Q: The target is methylmalonyl-CoA epimerase from the Bacteroidota/Chlorobiota group: MRLDHIGIAVADLKAADELIARLLGRAPYKQEVVAEQSVITSFFDAGAQDAKLELVAPEGARGPIQKYLDKRGPGIHHLAFEVDDIRAEMARLAADGFQLLQEEPSLGADNKLVCFLHPKSTGGVLVEICQTRKS

The starting design is an 81-residue minibinder: SLTERTKRKYEREMKGLEKLLEMYEKKHEAAKAARSPKAAEYDREIAATLTFLAGMHILAARTRKDAREQEAAEQGRRRHQ

Predicted complex (target, then binder):
């Protein structure tokens, strides 16, 4: 298991991009808007082998990111870990008392399989595990 | 299609989380009115549910982007055949 990315919820994406760019010494390499989900994301790479940072902001005045921010404020939203075999990891984690949100992995971005763990079983942080499928 | 099947699955899961959120909001209001110590428990459940709901929307956003990219790549390959 290795850290794949950290998702950070922010209210003002332009301001957060500028701040994180100064912190890392580099601009975001991509920004994506998905209006259907009311989400806009900036992607930062800290280095060739480092985990990515994903700054996630509300797209528009309403939506699930805004509701999250109203309740929890800005900060780390989720941690994502790459695993070699997601089904084996799901079985191991369930046996070790973690609460899986899914019985089967979901298909996600970049041909990845994804499963979330309930924050109550991980000390309050949403944890994602993912497996890159071989083409 | 796989994209449509995946979209419906996310929509069902998000709808389930929205119902769960409504349930905890009602319980939280009732516990507050009763000055019950359970109000803090329901407040934490609301926060956890909002965290999940945002996560599902982020995941759905990733899935839609990949579908558009795959479709564009397939169209590009067909033009070169």
């Amino acid at each position: 298991m290795r850290l794949d990315h950290i998702g950070i919820a922010v209210a003002d994406l332009k301001a957060a991009d500028e701040l994180i760019a100064r912190l890392l010494g580099r601009a975001p390499y991509k920004q994506e808007v998905v209006a259907e989900q009311s989400v806009i994301t900036s992607f930062f790479d800290a280095g060739a082998q480092d985990a990515k940072l994903e700054l996630v902001a509300p797209e528009g005045a309403r939506g699930p990111i805004q509701k999250y921010l109203d309740k929890r404020g800005p900060g780390i939203h989720h941690l994502a870990f790459e695993v070699d075999d997601i089904r084996a990891e799901m079985a191991r984690l369930a046996a070790d008392g973690f609460q899986l949100l899914q019985e089967e992995p979901s298909l996600g971005a970049d041909n990845k399989l994804v499963c979330f763990l309930h924050p109550k079983s991980t000390g309050g942080v949403l944890v994602e595990i993912c497996q890159t499928r071989k083409s | 299609s796989l994209t449509e099947r995946t979209k419906r699955k996310y929509e069902r899961e998000m709808k389930g989380l929205e119902k769960l959120l409504e349930m905890y909001e009602k319980k939280h209001e009732a516990a507050k009115a009763a000055r019950s110590p359970k109000a803090a428990e329901y407040d934490r459940e609301i926060a956890a549910t909002l965290t999940f709901l945002a996560g599902m929307h982020i995941l759905a956003a990733r899935t839609r982007k990949d579908a558009r990219e795959q479709e564009a790549a397939e169209q590009g390959r067909r033009r070169h055949q």

Where do they meet?

A: The binder's second helix lies across target strands and helices, meeting hydrophobic residues such as Ile65, Leu101 and Phe116 and charged ones such as Glu54 and Lys71. Its first helix reaches the target's Leu107. All structures and binding effects here are computed rather than measured.

Q: The binder's Lys9, in the first helix, grazes target Pro105 and Ser106, while its Leu50, in the second, rests on target Lys71. Does a variant with Lys9Ser and Leu50Trp lose affinity?

A: Yes, the predicted loss is large, and no reliable binding arrangement emerges. Tryptophan may be too bulky here, but the mutations' effects cannot be separated.

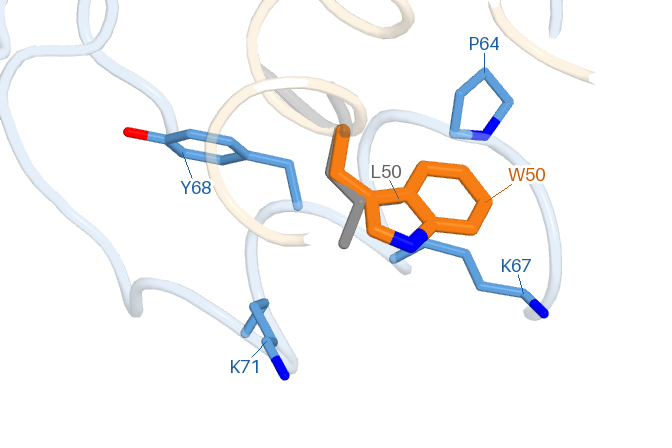
Leu50Trp is shown with the old side chain gray, the new one orange, and target Pro64, Lys67, Tyr68 and Lys71 blue. These views use one predicted model apiece and draw its polar contacts as dashes; the text follows the consensus of the predictions, so the two can differ.

Q: Binder Ala54 touches target His77, and binder Arg62 bonds with target His5, Glu54 and Glu128. What happens with Ala54Val and Arg62Thr?

A: Predicted binding deteriorates. Valine reaches target Pro64, Ile65 and Tyr68 too, while threonine just meets target Ala109. Lost salt bridges or crowding by valine could be responsible.

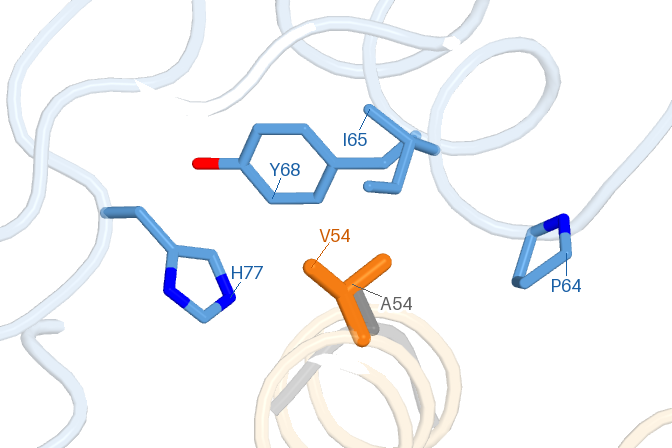
Ala54Val sits among target Pro64, Ile65, Tyr68 and His77.

Q: Binder Phe52 lies against target Leu101. Is binding worse or better with Phe52Ile?

A: Better, as modelled, and this variant becomes the current lead. Isoleucine keeps that contact and adds target His118 and Pro119. A side chain smaller than the aromatic ring probably fits more easily.

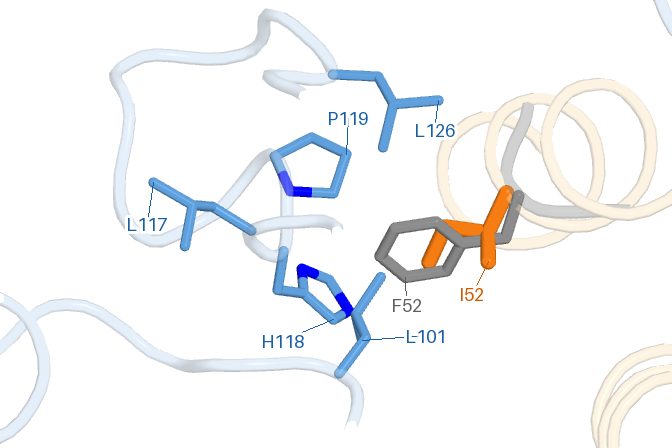
Phe52Ile faces target Leu101, His118 and Pro119.

Q: Met14, in the binder's first helix, brushes target Pro64. Does Met14Tyr cost affinity?

A: No, predicted affinity is preserved. Tyrosine is just as peripheral, and the loss of first-helix contacts with target Ser106 and Leu107 has little apparent effect.

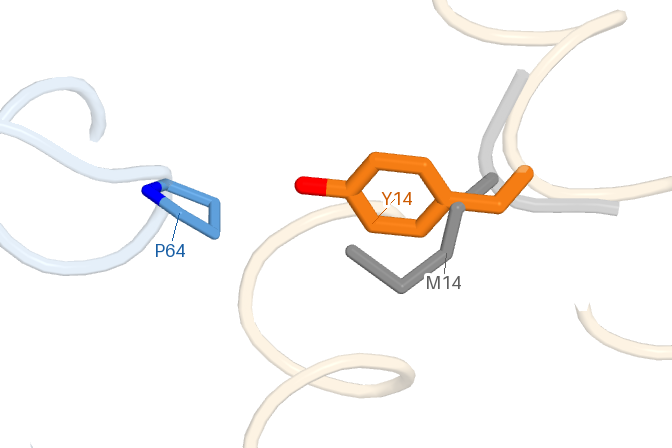
Met14Tyr lies near target Pro64.

Q: Binder Asp43 forms a salt bridge with target Lys71, and binder Arg64 leans on target Gln37. What happens with Asp43Trp and Arg64Asn?

A: Binding is expected to weaken. Asparagine hydrogen-bonds to target Glu36 and Gln37, but tryptophan hardly reaches the lysine. Losing the charge pair may contribute, though neither mutation is isolated.

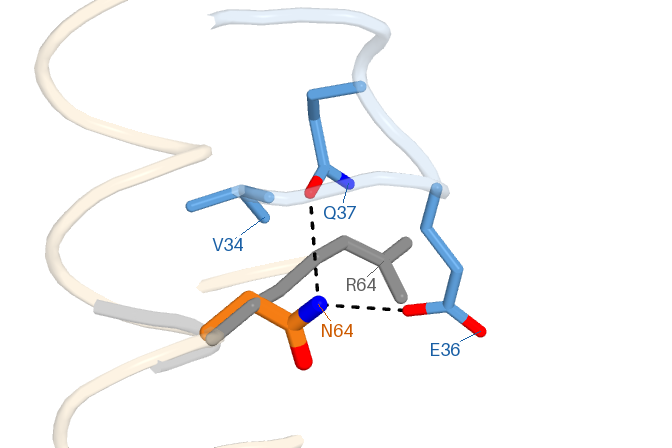
Arg64Asn appears beside target Val34, Glu36 and Gln37.

Q: Binder His57 touches target Gln37, Pro64 and Ile65, hydrogen-bonding to the glutamine's backbone. Is His57Ser worse or better?

A: Neither; predicted binding is about unchanged. Serine retains the hydrogen bond and the proline contact, suggesting that the ring is dispensable.

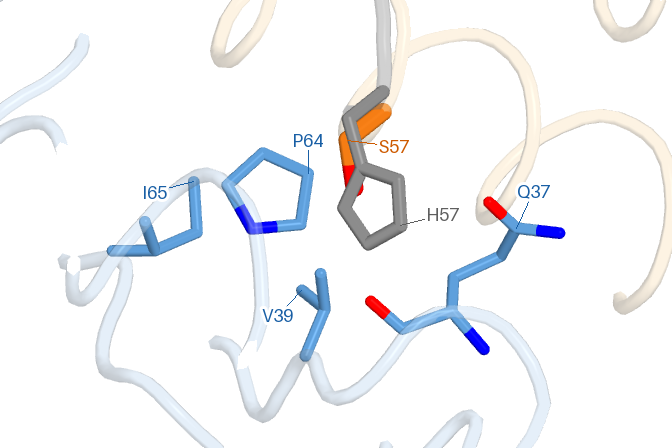
His57Ser sits by target Gln37, Val39, Pro64 and Ile65.

Q: Does Arg64Leu, replacing the binder arginine against target Gln37, lose affinity?

A: No, it gains predicted affinity and becomes the current lead. Leucine keeps the contact, binder Lys7 pairs with target Glu36, and binder Thr63 meets target Gly108. Removing arginine may leave the glutamate more available to that lysine.

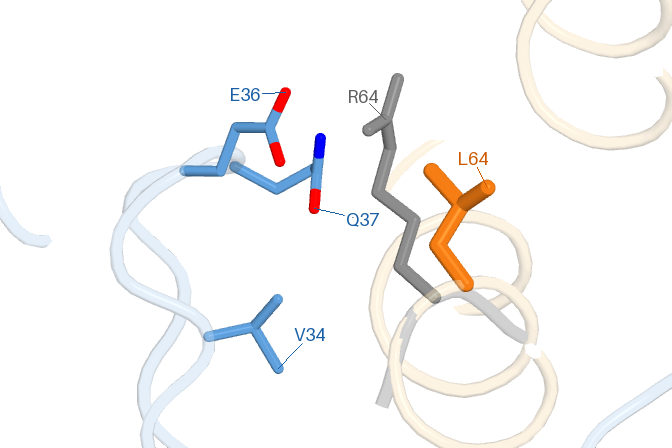
Arg64Leu faces target Val34, Glu36 and Gln37.

Q: Binder Lys9 now hydrogen-bonds to target Ser106. What happens with Lys9Glu?

A: Modelled binding stays level. Glutamate finds no lasting partner, so that hydrogen bond probably contributes little.

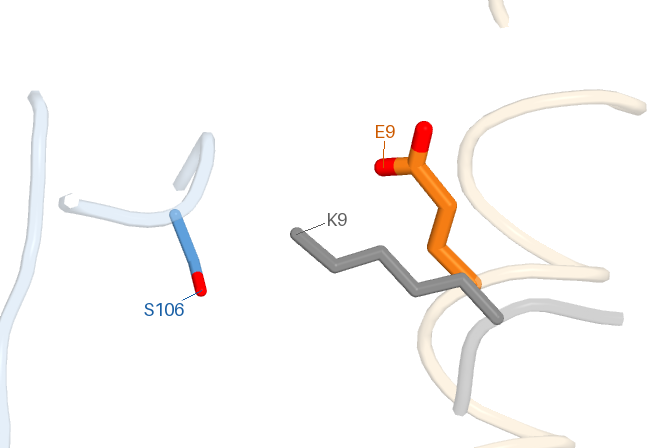
Lys9Glu appears with target Ser106.

Q: Binder Leu50 lies along target Lys67 and Lys71. Is binding worse or better with Leu50Gly?

A: Worse, by prediction. Glycine makes no stable target contact. Leucine probably helps by covering the lysines' hydrocarbon stems, and glycine may also loosen the helix.

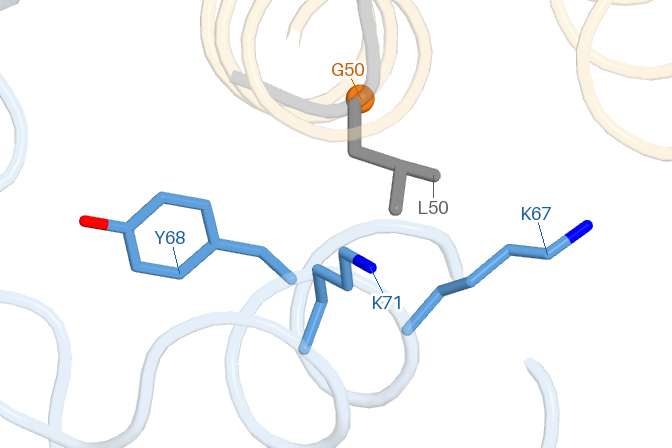
Leu50Gly lies opposite target Lys67, Tyr68 and Lys71.

Q: Binder Ile46 and Leu53 only skim target Lys71 and Pro64, respectively. Does combining Ile46Leu and Leu53Val cost affinity?

A: Yes, predicted affinity falls sharply, and the binder cannot be placed with confidence. Such faint original contacts do not explain this, and either mutation could be responsible.

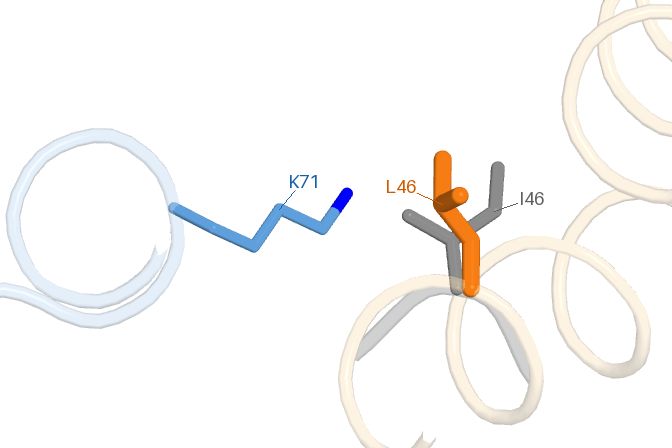
Ile46Leu is shown near target Lys71, with the variant overlaid on the earlier design's pose.

Q: Binder Leu50 contacts target Lys67 and Lys71, while binder Ala54 nestles against target Ile65, Tyr68 and His77. What happens with Leu50Lys and Ala54Leu?

A: Computed binding deteriorates, although both positions keep their partners. Placing lysine beside positive charges, or leucine in a tight space, could account for it.

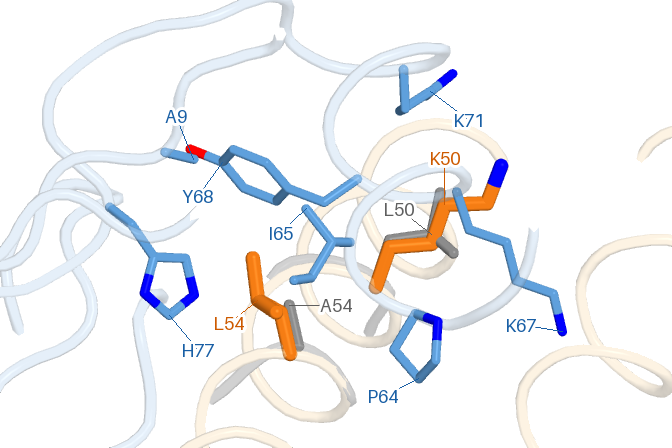
Ala54Leu and Leu50Lys face target Ile65, Lys67, Tyr68, Lys71 and His77.

Q: Binder Lys65 rests against target Glu32 and Val34. Is Lys65Leu worse or better?

A: Worse, in the prediction. Leucine touches both, but binder Glu69 now sits close to target Glu32. The lysine's positive charge may temper repulsion between these acids.

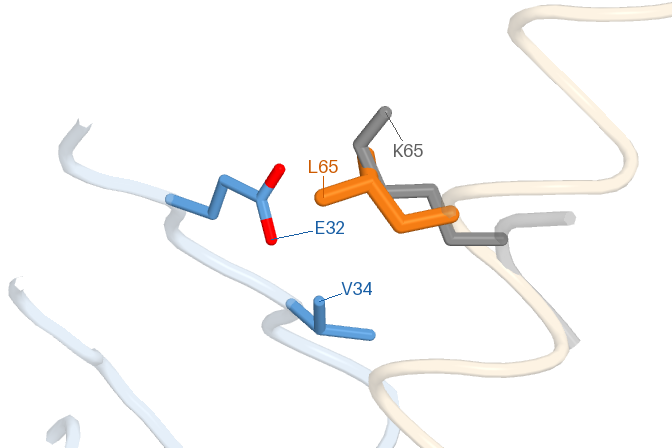
Lys65Leu lies beside target Glu32 and Val34.

Q: Binder Ala61 tucks against target Val34, Gln37 and Val39. Does the Ala61Ser variant lose affinity?

A: No, affinity is expected to hold. Serine keeps the same neighbors, probably because it is nearly as small.

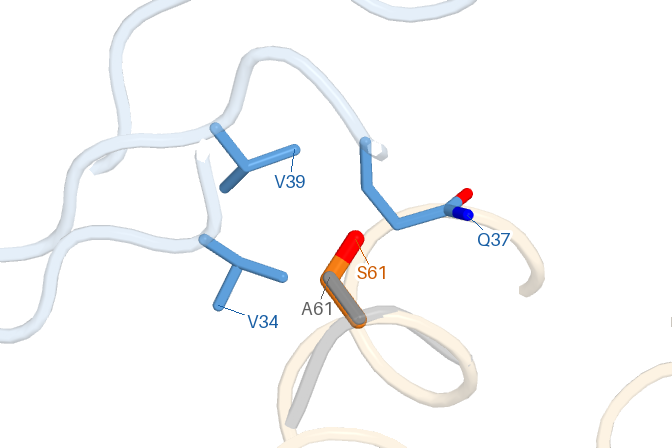
Ala61Ser sits among target Val34, Gln37 and Val39.

Q: What happens when that same tucked alanine is replaced through Ala61Asn?

A: Predicted binding weakens. Asparagine keeps the valines but loses target Gln37, and the bridge from binder Lys7 to target Glu36 disappears. The space seems too tight for it.

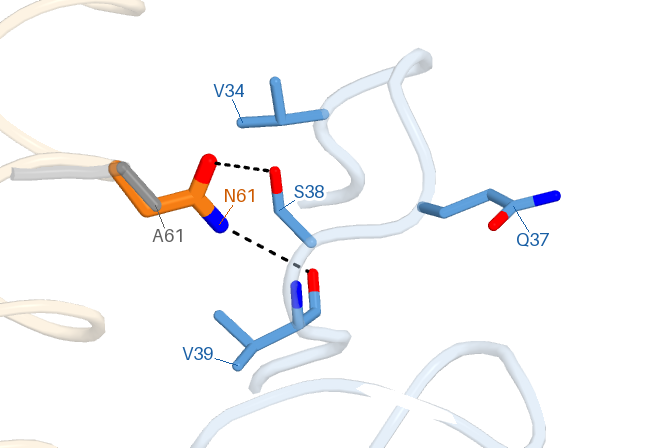
Ala61Asn appears with target Val34, Gln37, Ser38 and Val39.

Q: Binder Leu53 grazes target Pro64, and binder Ala67 has no consistent target contact. Is binding worse or better with Leu53Met and Ala67Leu?

A: Better, as computed, and both enter the current lead. Methionine remains marginal, while binder Leu67 and Thr63 settle against target Leu107, the threonine also hydrogen-bonding to its backbone. Covering that hydrophobic side chain may help, though neither mutation can be credited alone.

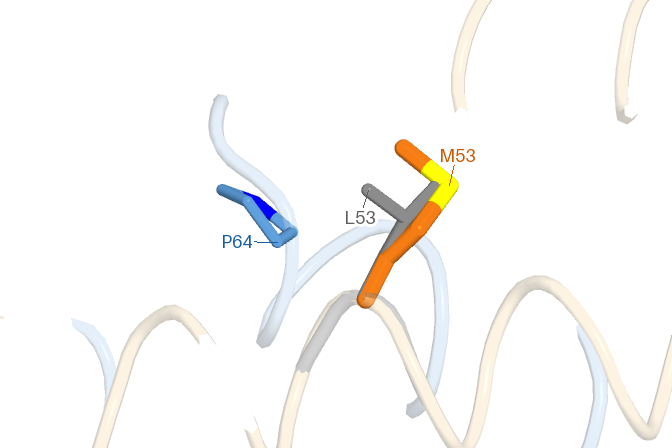
Leu53Met lies near target Pro64.

Q: Binder Ala54 still meets target Ile65, Tyr68 and His77. Does Ala54Tyr lose affinity?

A: Yes, predicted affinity drops. Tyrosine additionally reaches target Ala9 and Val56, but binder Arg62 loses its bridge to target Glu54. Bulk here probably disturbs the fit, consistent with the valine and leucine variants.

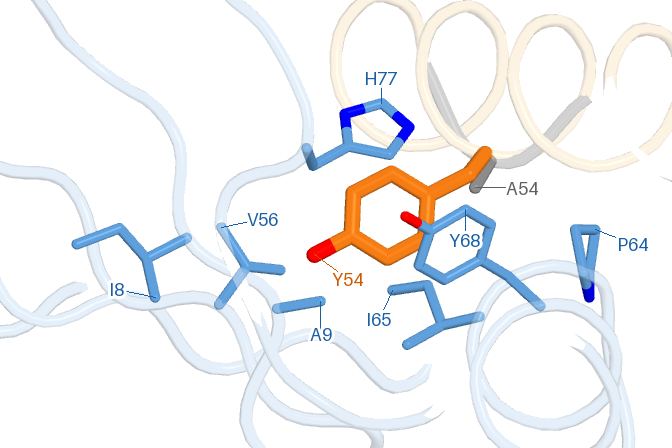
Ala54Tyr sits among target Ala9, Val56, Ile65, Tyr68 and His77.

Q: Binder Ala47 touches target Lys71, and binder Leu67 covers target Leu107. What happens with Ala47Glu and Leu67Tyr?

A: Modelled binding stays level. Glutamate adds a salt bridge to target Arg72, while tyrosine scarcely meets target Leu107 and binder Thr63 lets go of it. A gain and a loss may cancel.

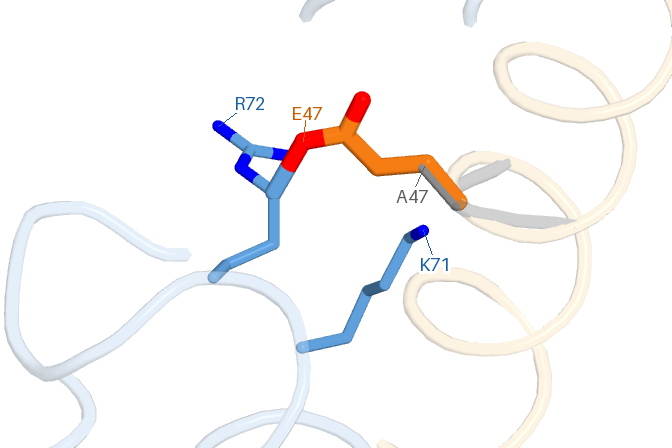
Ala47Glu faces target Lys71 and Arg72.

Q: Binder Ile52 contacts target Leu101, His118 and Pro119. Is Ile52Asn worse or better?

A: Neither; predicted binding is about the same. Asparagine keeps only target Leu101, suggesting that isoleucine's advantage over phenylalanine comes more from shedding the ring than from added contacts.

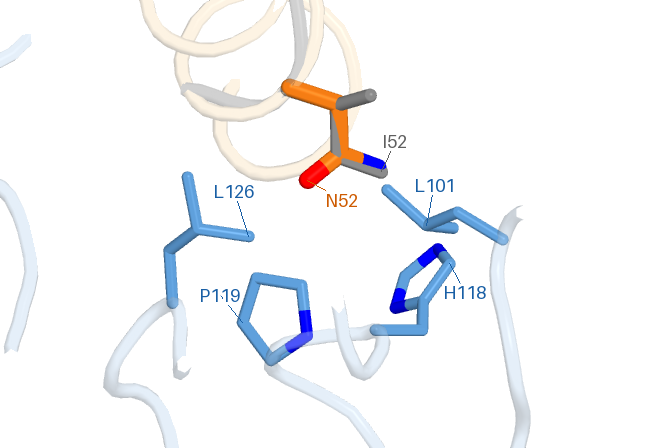
Ile52Asn appears with target Leu101, His118, Pro119 and Leu126.

Q: Which design ranks highest overall?

A: The variant carrying Phe52Ile, Leu53Met, Arg64Leu and Ala67Leu, which has a confidently modelled interface and is predicted to bind far better than the start: SLTERTKRKYEREMKGLEKLLEMYEKKHEAAKAARSPKAAEYDREIAATLTIMAGMHILAARTLKDLREQEAAEQGRRRHQ

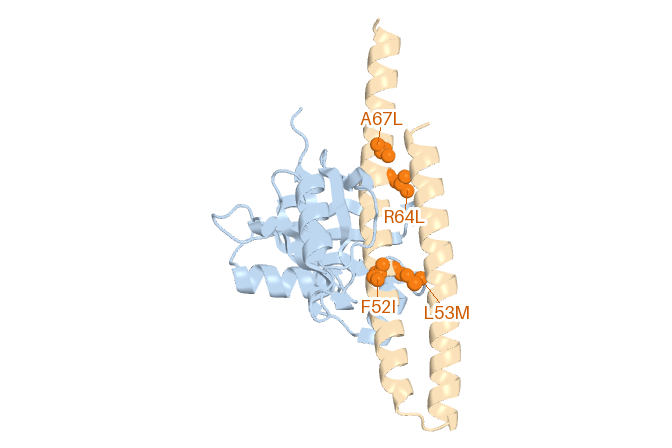
The whole complex shows the target in pale blue and the binder in pale orange, with side chains changed from the start as orange spheres.

Q: What does this target want from a binder?

A: The predictions favor an interface carried by the binder's second helix, with leucine at 50 against target Lys71, alanine at 54, alanine or serine at 61, and something smaller than phenylalanine at 52. They favor leucine over arginine at 64 and lysine at 65. Less certainly, because the evidence comes from paired mutations, they favor aspartate at 43, arginine at 62 near target Glu54, and leucine at 67 on target Leu107, together with methionine at 53.

Binder Thr51, Met56, Ile58 and Leu59 also cover hydrophobic target surface, though no variant tests them, while binder positions 9, 14 and 57 tolerate the single mutations tried. The predictions argue against bulk at binder positions 54 and 61, glycine at 50, pairing Ile46Leu with Leu53Val or Lys9Ser with Leu50Trp, and removing the positive charges that face target Glu32 and Glu54.